Minibinder substitutions against a Hyphomicrobiales phage-related protein

The target was a phage-related protein from Hyphomicrobiales, possibly a single domain of it.

Target sequence: MAATAGELRHKIDLQVRSLVDDGYGNEIAGPFETQATVRAKFHFLRGGEEVFAGRLAGKQPAIITVRQNAATRALTPSWRIVTSDGAEWNIRSIADPDGRRAWLEILAEKGVAT

Starting binder sequence: SDEFLQSATPQEREDLDQILRHAEQFLREAREKGGPAAIRQAEEDLAFVKRFMAGLLRQIKERYEREKAAAQ

Backbone model:
Amino acid sequence: MAATAGELRHKIDLQVRSLVDDGYGNEIAGPFETQATVRAKFHFLRGGEEVFAGRLAGKQPAIITVRQNAATRALTPSWRIVTSDGAEWNIRSIADPDGRRAWLEILAEKGVAT
Amino acid sequence: SDEFLQSATPQEREDLDQILRHAEQFLREAREKGGPAAIRQAEEDLAFVKRFMAGLLRQIKERYEREKAAAQ
């Protein structure tokens, strides 16, 4: 079981960029807009800075668990997650942990102040 | 067959590889310089990462099979 209801302690905004016209008939990325607000469980991954070789260097990774519903099933890595403290989390990968369409586990990262 | 692995996106492949290495290195450091609580946390992180990886691989395989069937 990926989570229990009591473990969904964090309130998060699920955001996707709007599309806007650049004035030349091209659609370009606009601002992020909240599509839904849901409860989530966070599992923060720990480690020293030198373990963050490559793309994860200087970032705080976490696996974020949400229940599946129409809003969360629409998530892709182009979306982002914003926590109540205003932190912005970039989505890396999204998986159904047991194939039962009840939960999603989201690998995400945020920047770490140096 | 493992042909479905070729359908993983480059980002999926890279993230699986990097996050696993991260968790394994954290465990190695906890065993070398940490105490029992640090080792326990590192073991929990590794177990979480492995379960996430298994879920992602299952999802990639299911996506591959659906796309293969729809193309026939």
């Amino acid at each position: 079981m990926a989570a229990t209801a009591g473990e969904l302690r964090h309130k998060i905004d699920l955001q996707v960029r709007s599309l806007v016209d650049d004035g030349y008939g091209n659609e370009i990325a606009g601002p992020f807009e909240t599509q839904a607000t849901v409860r989530a469980k966070f599992h923060f991954l720990r480690g020293g800075e030198e373990v963050f070789a490559g793309r994860l260097a200087g970032k705080q990774p976490a696996i974020i668990t949400v229940r599946q519903n129409a809003a969360t099933r629409a998530l892709t890595p182009s979306w982002r997650i914003v926590t109540s403290d205003g932190a912005e989390w970039n989505i890396r990968s999204i998986a159904d942990p047991d194939g039962r369409r009840a939960w999603l586990e989201i690998l995400a990262e945020k920047g770490v102040a140096t | 067959s493992d042909e479905f692995l070729q359908s993983a996106t480059p980002q999926e492949r890279e993230d699986l590889d990097q996050i696993l290495r991260h968790a394994e290195q954290f465990l190695r450091e906890a065993r070398e310089k940490g105490g029992p609580a640090a080792i326990r946390q590192a073991e929990e992180d590794l177990a979480f990462v492995k379960r996430f990886m298994a879920g992602l691989l299952r999802q990639i395989k299911e996506r591959y099979e659906r796309e293969k069937a729809a193309a026939q």

All structures and outcomes here were computed predictions, and none was checked by experiment.

With binder Glu14 to Lys (helix 2) and Gly55 to Tyr (helix 3), affinity in silico fell far below that of the starting design, the initial parent sequence. Charge reversal removed Glu14's salt bridge to target Arg55. Gly55 had only grazed target Ala95 through Pro97, whereas tyrosine lay against target Arg92 and Leu107 in a different pose, perhaps for lack of room.

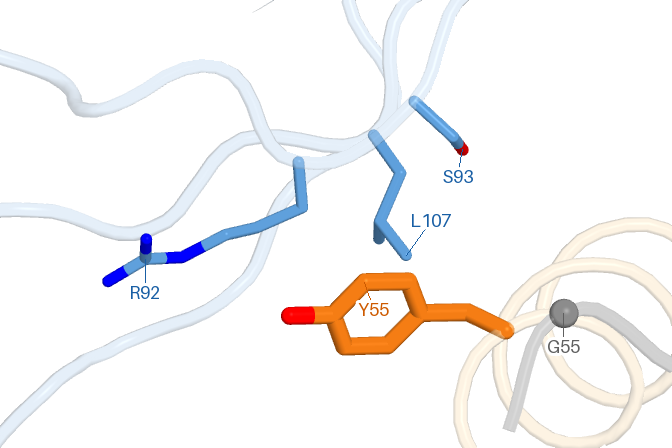
Gly55 to Tyr near target Arg92, Ser93 and Leu107, with the old binder overlaid on the new pose (old side chain gray, new orange, target blue). In every panel, a dashed line is a polar contact in that particular model; the text follows the consensus of the predictions, so the two can differ.

Glu32 to Ala (helix 2) with Gln59 to Tyr (helix 3) was predicted to be detrimental to binding. Position 32 made no lasting contact either way. Tyr59 traded glutamine's hydrogen bond to the target's Ile94 backbone for packing against target Pro77 and Ser93. The binder shifted, pulling its Asp15 and Ile19 off target Leu107.

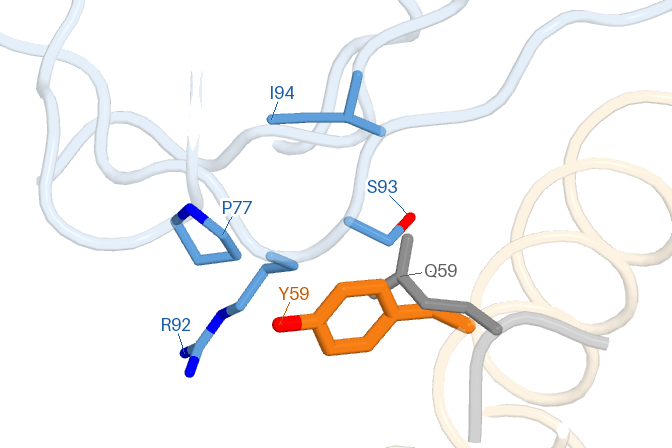
Gln59 to Tyr near target Pro77, Ser93 and Ile94, with the old binder overlaid on the new pose.

Asp15 to Asn (helix 2) with Asp45 to Glu (helix 3) was expected to leave binding about the same, so the parent sequence stayed. Asn15 gave up a salt bridge to target Arg92 but hydrogen-bonded to its backbone, and binder Glu14 took over the charge pairing. Glu45 kept the hydrogen bond to target His43 and also reached target Arg46.

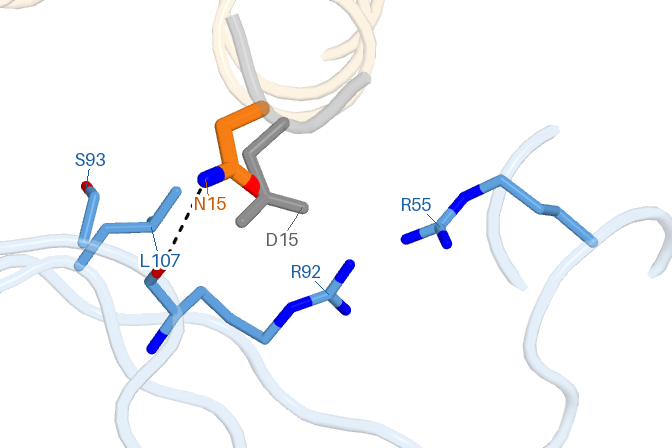
Asp15 to Asn near target Arg92, Ser93 and Leu107.

Val49 to Ile with Arg58 to Ala, both in helix 3, was a predicted setback. Arg58 had hydrogen-bonded to the backbone of target Asp96 and Pro97, which alanine's side chain could not do. The binder adopted another pose, with position 49 resting on target Leu107 instead of Leu45.

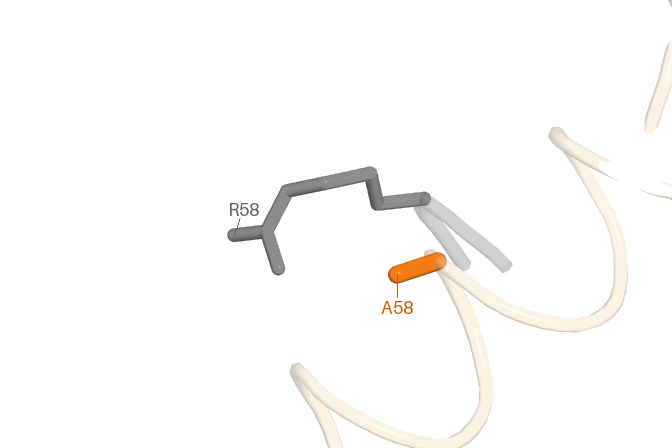
Arg58 to Ala, with the old binder overlaid on the new pose and no target residue near enough to draw.

With Phe26 to Met (helix 2) and Phe52 to Tyr (helix 3), computed affinity declined. Methionine only brushed target Arg46, where the ring had packed. Tyr52 stayed against target Ile63, Ala95, Glu105 and Leu107 and hydrogen-bonded to target Ser93. That may not have repaid the burial of a hydroxyl, though either substitution could have been responsible.

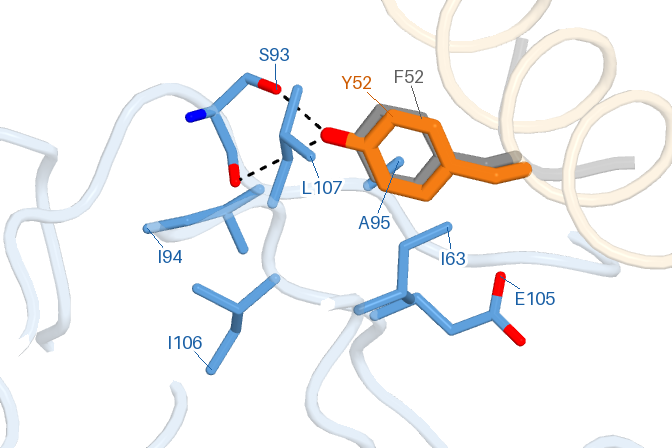
Phe52 to Tyr among target Ile63, Ser93, Ala95, Glu105 and Leu107.

Asp45 to Phe with Val49 to Tyr was highly detrimental to modelled binding, and no reliable pose emerged. Asp45 had hydrogen-bonded to target His43 and Val49 had touched target Leu45. Large rings on neighboring helical turns probably crowded this surface.

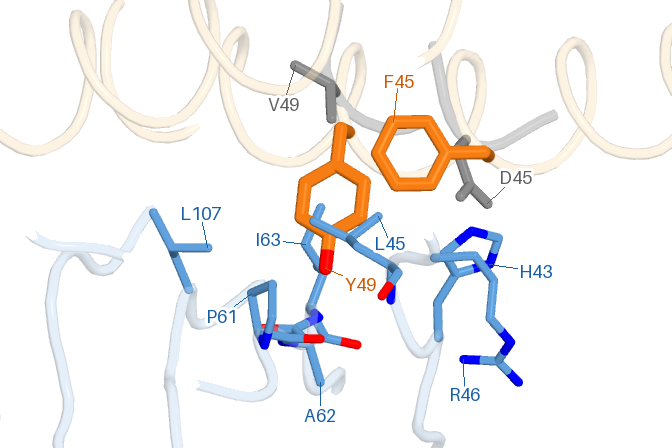
Asp45 to Phe and Val49 to Tyr, overlaid on the earlier pose near target His43, Leu45 and Ile63.

Gln11 to Asn with Ile19 to Leu, both in helix 2, was expected to strengthen binding, and this variant became the parent sequence. Leu19 kept isoleucine's hydrophobic contact with target Leu107. The shorter Asn11 only skimmed target Arg92, whose backbone glutamine had bonded to, while binder Glu14 switched its salt bridge from target Arg55 to Arg92. These contacts did not clearly explain the gain.

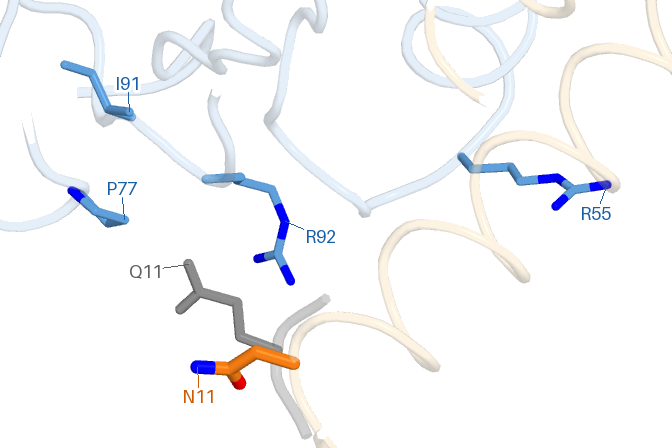
Gln11 to Asn near target Ile91 and Arg92.

Ala42 to Val with Arg51 to Lys, both in helix 3, was a large predicted setback that left the binder's placement uncertain. Arg51 had formed a salt bridge with target Glu105 and leaned on target Pro97. Ala42 had no stable target contact, but branched valine is generally less suited to a helix.

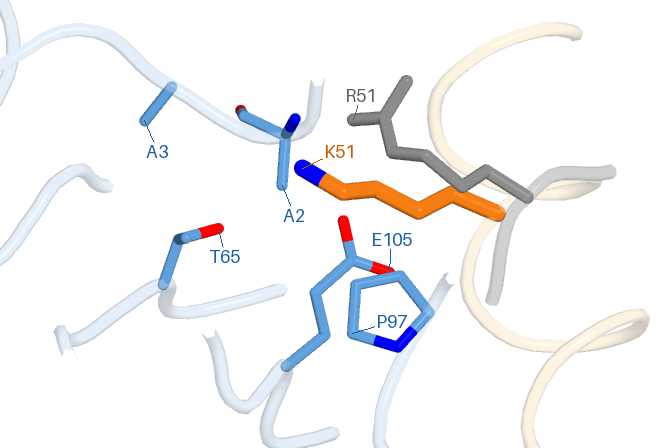
Arg51 to Lys, overlaid on the earlier pose near target Pro97 and Glu105.

With Phe48 to Leu and Phe52 to Arg in helix 3, affinity in silico dropped sharply and no dependable pose was found. Phe48 had lain against target Lys41 and His43. Phe52 had covered the largely nonpolar patch of target Ile63, Ala95 and Leu107, probably a poor place to bury a charge.

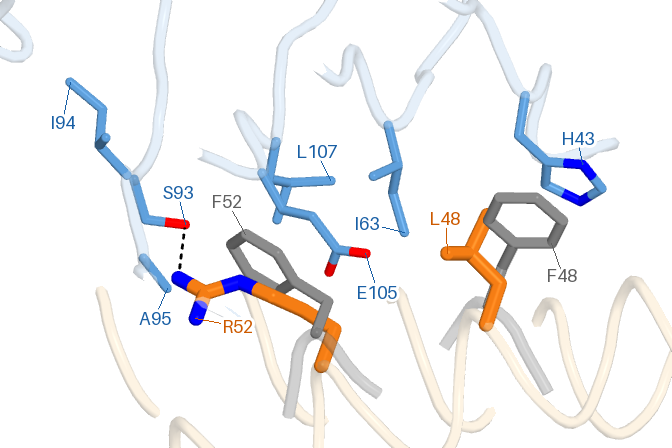
Phe52 to Arg and Phe48 to Leu near target His43, Ile63, Ala95 and Leu107.

Ala38 to Glu with Arg51 to Lys, both in helix 3, was beneficial to predicted binding, and both were carried forward. Lysine lost the contact with target Pro97 but kept the salt bridge to target Glu105. Position 38 stayed clear of the target, so contacts did not account for the improvement. Lysine's tolerance here pointed to Val42 as the likelier problem in the earlier pairing.

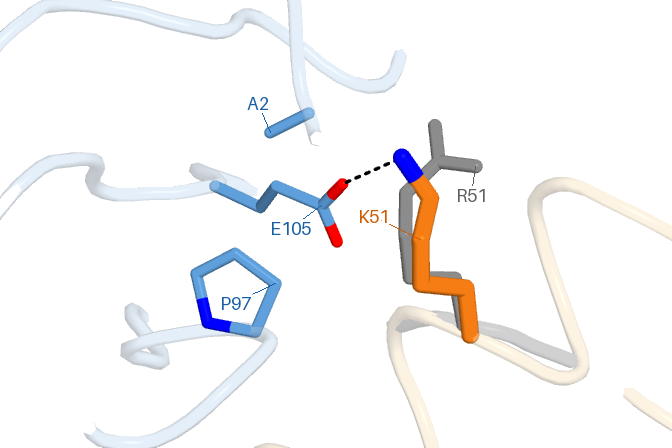
Arg51 to Lys near target Ala2, Pro97 and Glu105.

Phe26 to Leu with Phe52 to Leu was expected to weaken binding greatly, and the model could not settle on a pose. The rings had packed against target Arg46 and the Ile63 and Leu107 patch, respectively. Leucine kept the hydrophobicity, so ring size and flatness probably mattered at one or both sites.

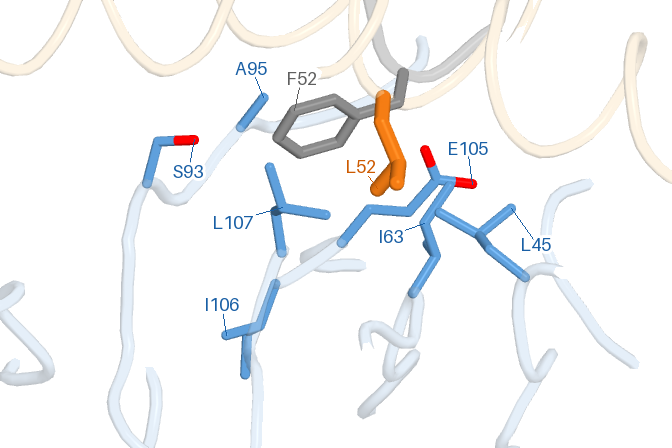
Phe52 to Leu, overlaid on the earlier pose near target Ile63, Ala95 and Leu107.

Asp45 to Glu with Arg58 to Tyr was a major setback in the predictions. Glu45 held the target's Arg46 backbone but lost target His43, and Tyr58 let go of the target's Asp96 to Asp98 loop. The pose shifted, and binder Asn11 and Glu14 left target Arg92. Since Glu45 had been tolerated before, losing Arg58 was a plausible cause.

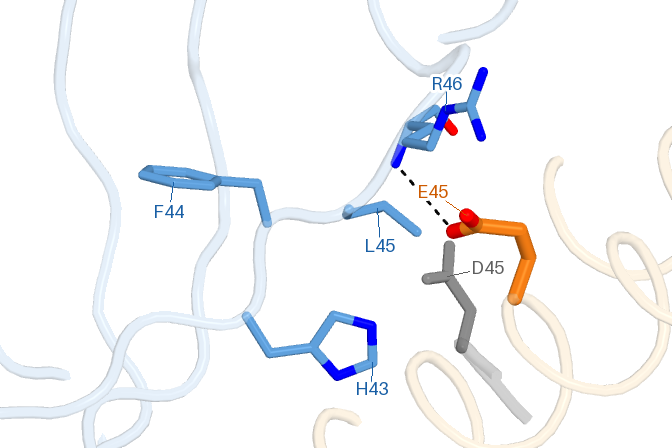
Asp45 to Glu near target His43, Leu45 and Arg46.

With Glu14 to Tyr (helix 2) and Gln41 to Glu (helix 3), modelled affinity fell below that of the parent sequence. Glu41 added a salt bridge to target Arg46, which glutamine had simply packed against. Uncharged Tyr14 forfeited the bridge to target Arg92, possibly the more valuable pairing.

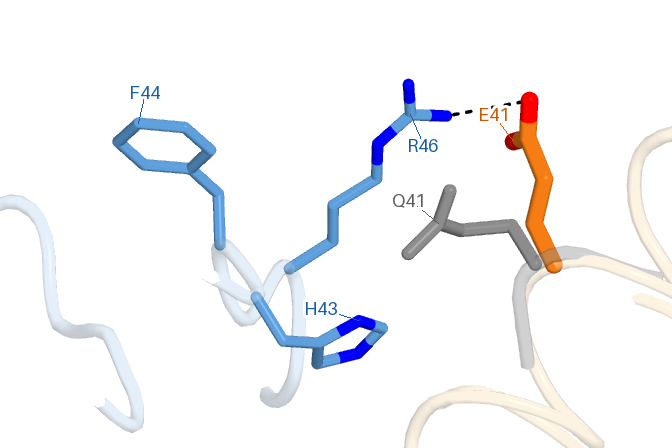
Gln41 to Glu near target His43, Phe44 and Arg46.

Lys51 to Tyr with Leu56 to Val, both in helix 3, was strongly detrimental to computed binding. Tyrosine packed against target Met1, Pro97 and Glu105 but could not form lysine's salt bridge. The shorter Val56 hardly reached target Ala95, on which leucine had rested. Either loss could have mattered.

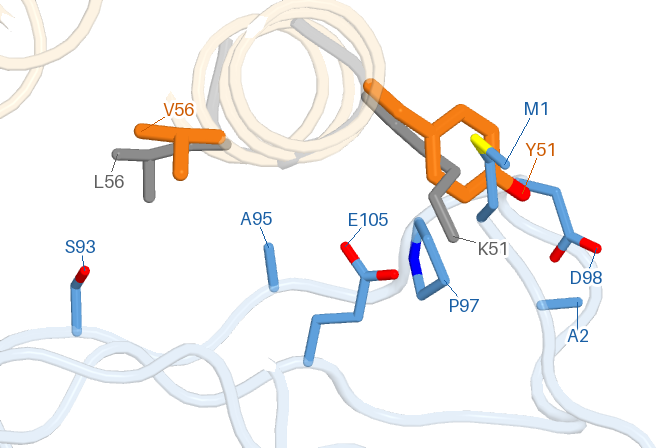
Lys51 to Tyr and Leu56 to Val near target Ala95, Pro97 and Glu105.

Glu12 to Leu with Gln18 to Glu, both in helix 2, was expected to make binding much weaker. Position 12 remained at the fringe of target Ser93. Gln18 had scarcely met target Arg55, while Glu18 hydrogen-bonded to the backbone of target Ala53, Arg55 and Leu56. Binder Asn11 and Glu14 lost hold of target Arg92, which apparently outweighed the new bonds.

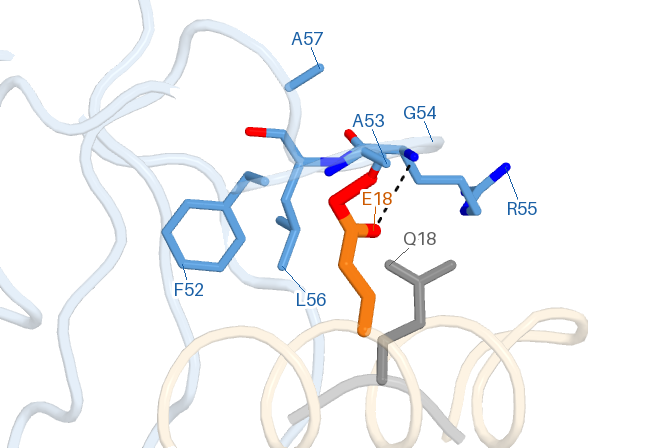
Gln18 to Glu near target Ala53, Arg55 and Leu56.

Gln41 to Lys with Phe48 to Asn, both in helix 3, was a predicted improvement and gave the next parent sequence. Binder Lys41 exchanged packing on target Arg46 for a hydrogen bond to the target's Phe44 backbone. Asn48 left target Lys41 but still touched target His43, and binder Val49 gained contact with target Leu45. A smaller residue at 48 may have let the helix settle, although neither substitution was tested alone.

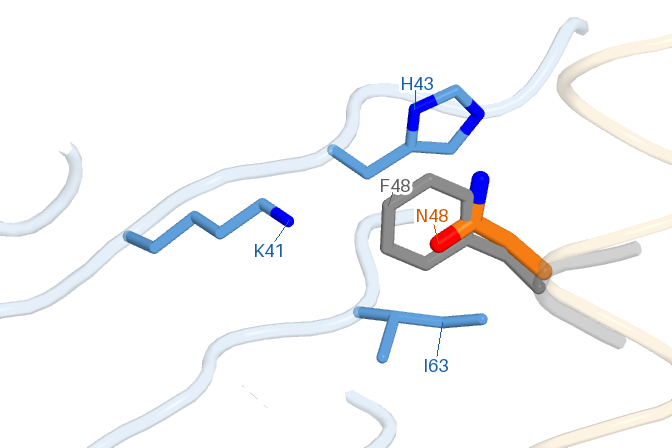
Phe48 to Asn near target Lys41, His43 and Ile63.

With Asp45 to Asn and Leu56 to Tyr, affinity in silico declined steeply and no trustworthy pose was obtained. Asp45 had accepted hydrogen bonds at target His43 and the Arg46 backbone, a role a neutral amide might fill less well. Tyrosine may also have been too bulky for leucine's place against target Ser93 and Ala95.

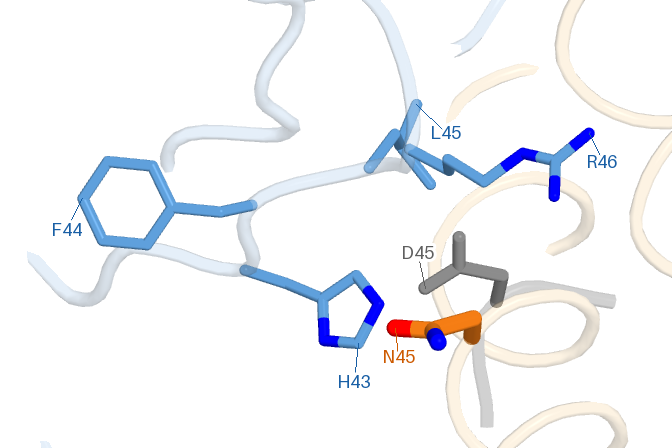
Asp45 to Asn, overlaid on the earlier pose near target His43, Leu45 and Arg46.

Phe26 to Tyr with Lys51 to Arg was neutral for predicted binding and was not adopted. Tyr26 preserved the ring's contact with target Arg46. Arg51 kept the salt bridge to target Glu105 and added packing against target Ala2 and Pro97, perhaps offset by the nearby positive charge of target Lys41.

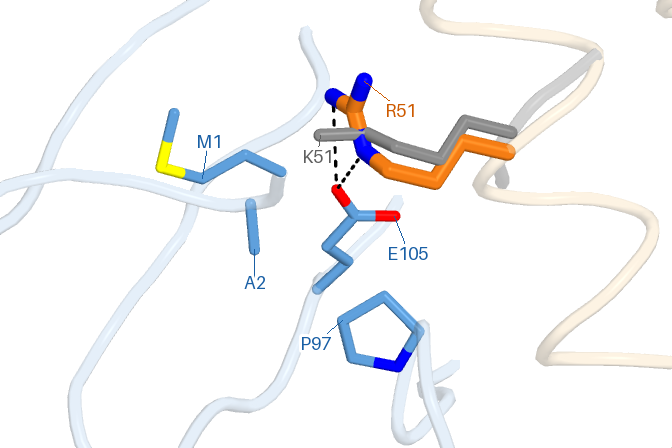
Lys51 to Arg near target Ala2, Pro97 and Glu105.

Glu12 to Met with Asp45 to Glu was expected to weaken binding considerably. Position 12 stayed peripheral. Glu45 still touched target Leu45 but lost aspartate's hydrogen bonds to target His43 and Arg46. Binder Lys41 also released target Phe44, and binder Glu14 lost its bridge to target Arg92. Glutamate's fit at 45 thus seemed to depend on the surrounding sequence.

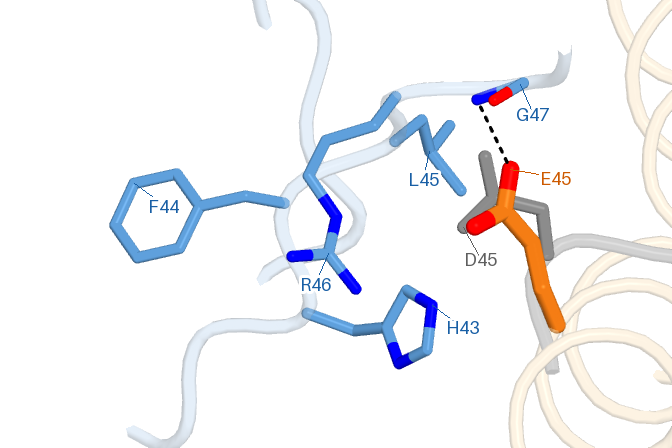
Asp45 to Glu near target His43, Leu45 and Arg46.

The best design carried Gln11 to Asn, Ile19 to Leu, Ala38 to Glu, Gln41 to Lys, Phe48 to Asn and Arg51 to Lys. It was predicted to bind far better than the starting design, with a confidently modelled interface.

Final binder sequence: SDEFLQSATPNEREDLDQLLRHAEQFLREAREKGGPAEIRKAEEDLANVKKFMAGLLRQIKERYEREKAAAQ

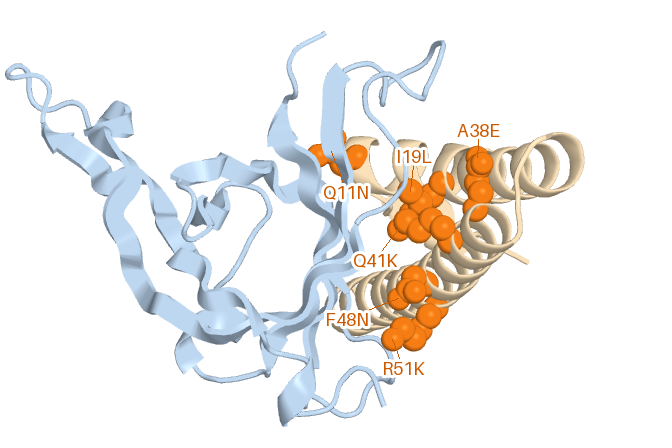
The final complex, with the target pale blue, the binder pale orange and the substituted side chains as orange spheres.

Overall, the predictions favored a hydrophobic center, with binder Phe52 on target Ile63, Ala95 and Leu107, flanked by binder Leu19 and Leu56. In helix 2, they favored Asn11 and an acidic Glu14 at target Arg92, Asp15 or asparagine alongside, and an aromatic ring at 26 against target Arg46. In helix 3, they favored Lys41, Asp45 and Asn48 along target His43 through Arg46, a small Val49 on target Leu45, and lysine or arginine at 51 facing target Glu105. Binder Arg58 and Gln59 supplied hydrogen bonds to the target backbone from Ile94 to Pro97.

Because substitutions came in pairs, individual effects remained inferences. The predictions argued against replacing binder Phe52 or Arg58, removing the charge at binder positions 14, 45 or 51, and adding large rings at 45, 49, 55, 56 or 59. New contacts did not pay in the models when they came with a loosened hold on target Arg92.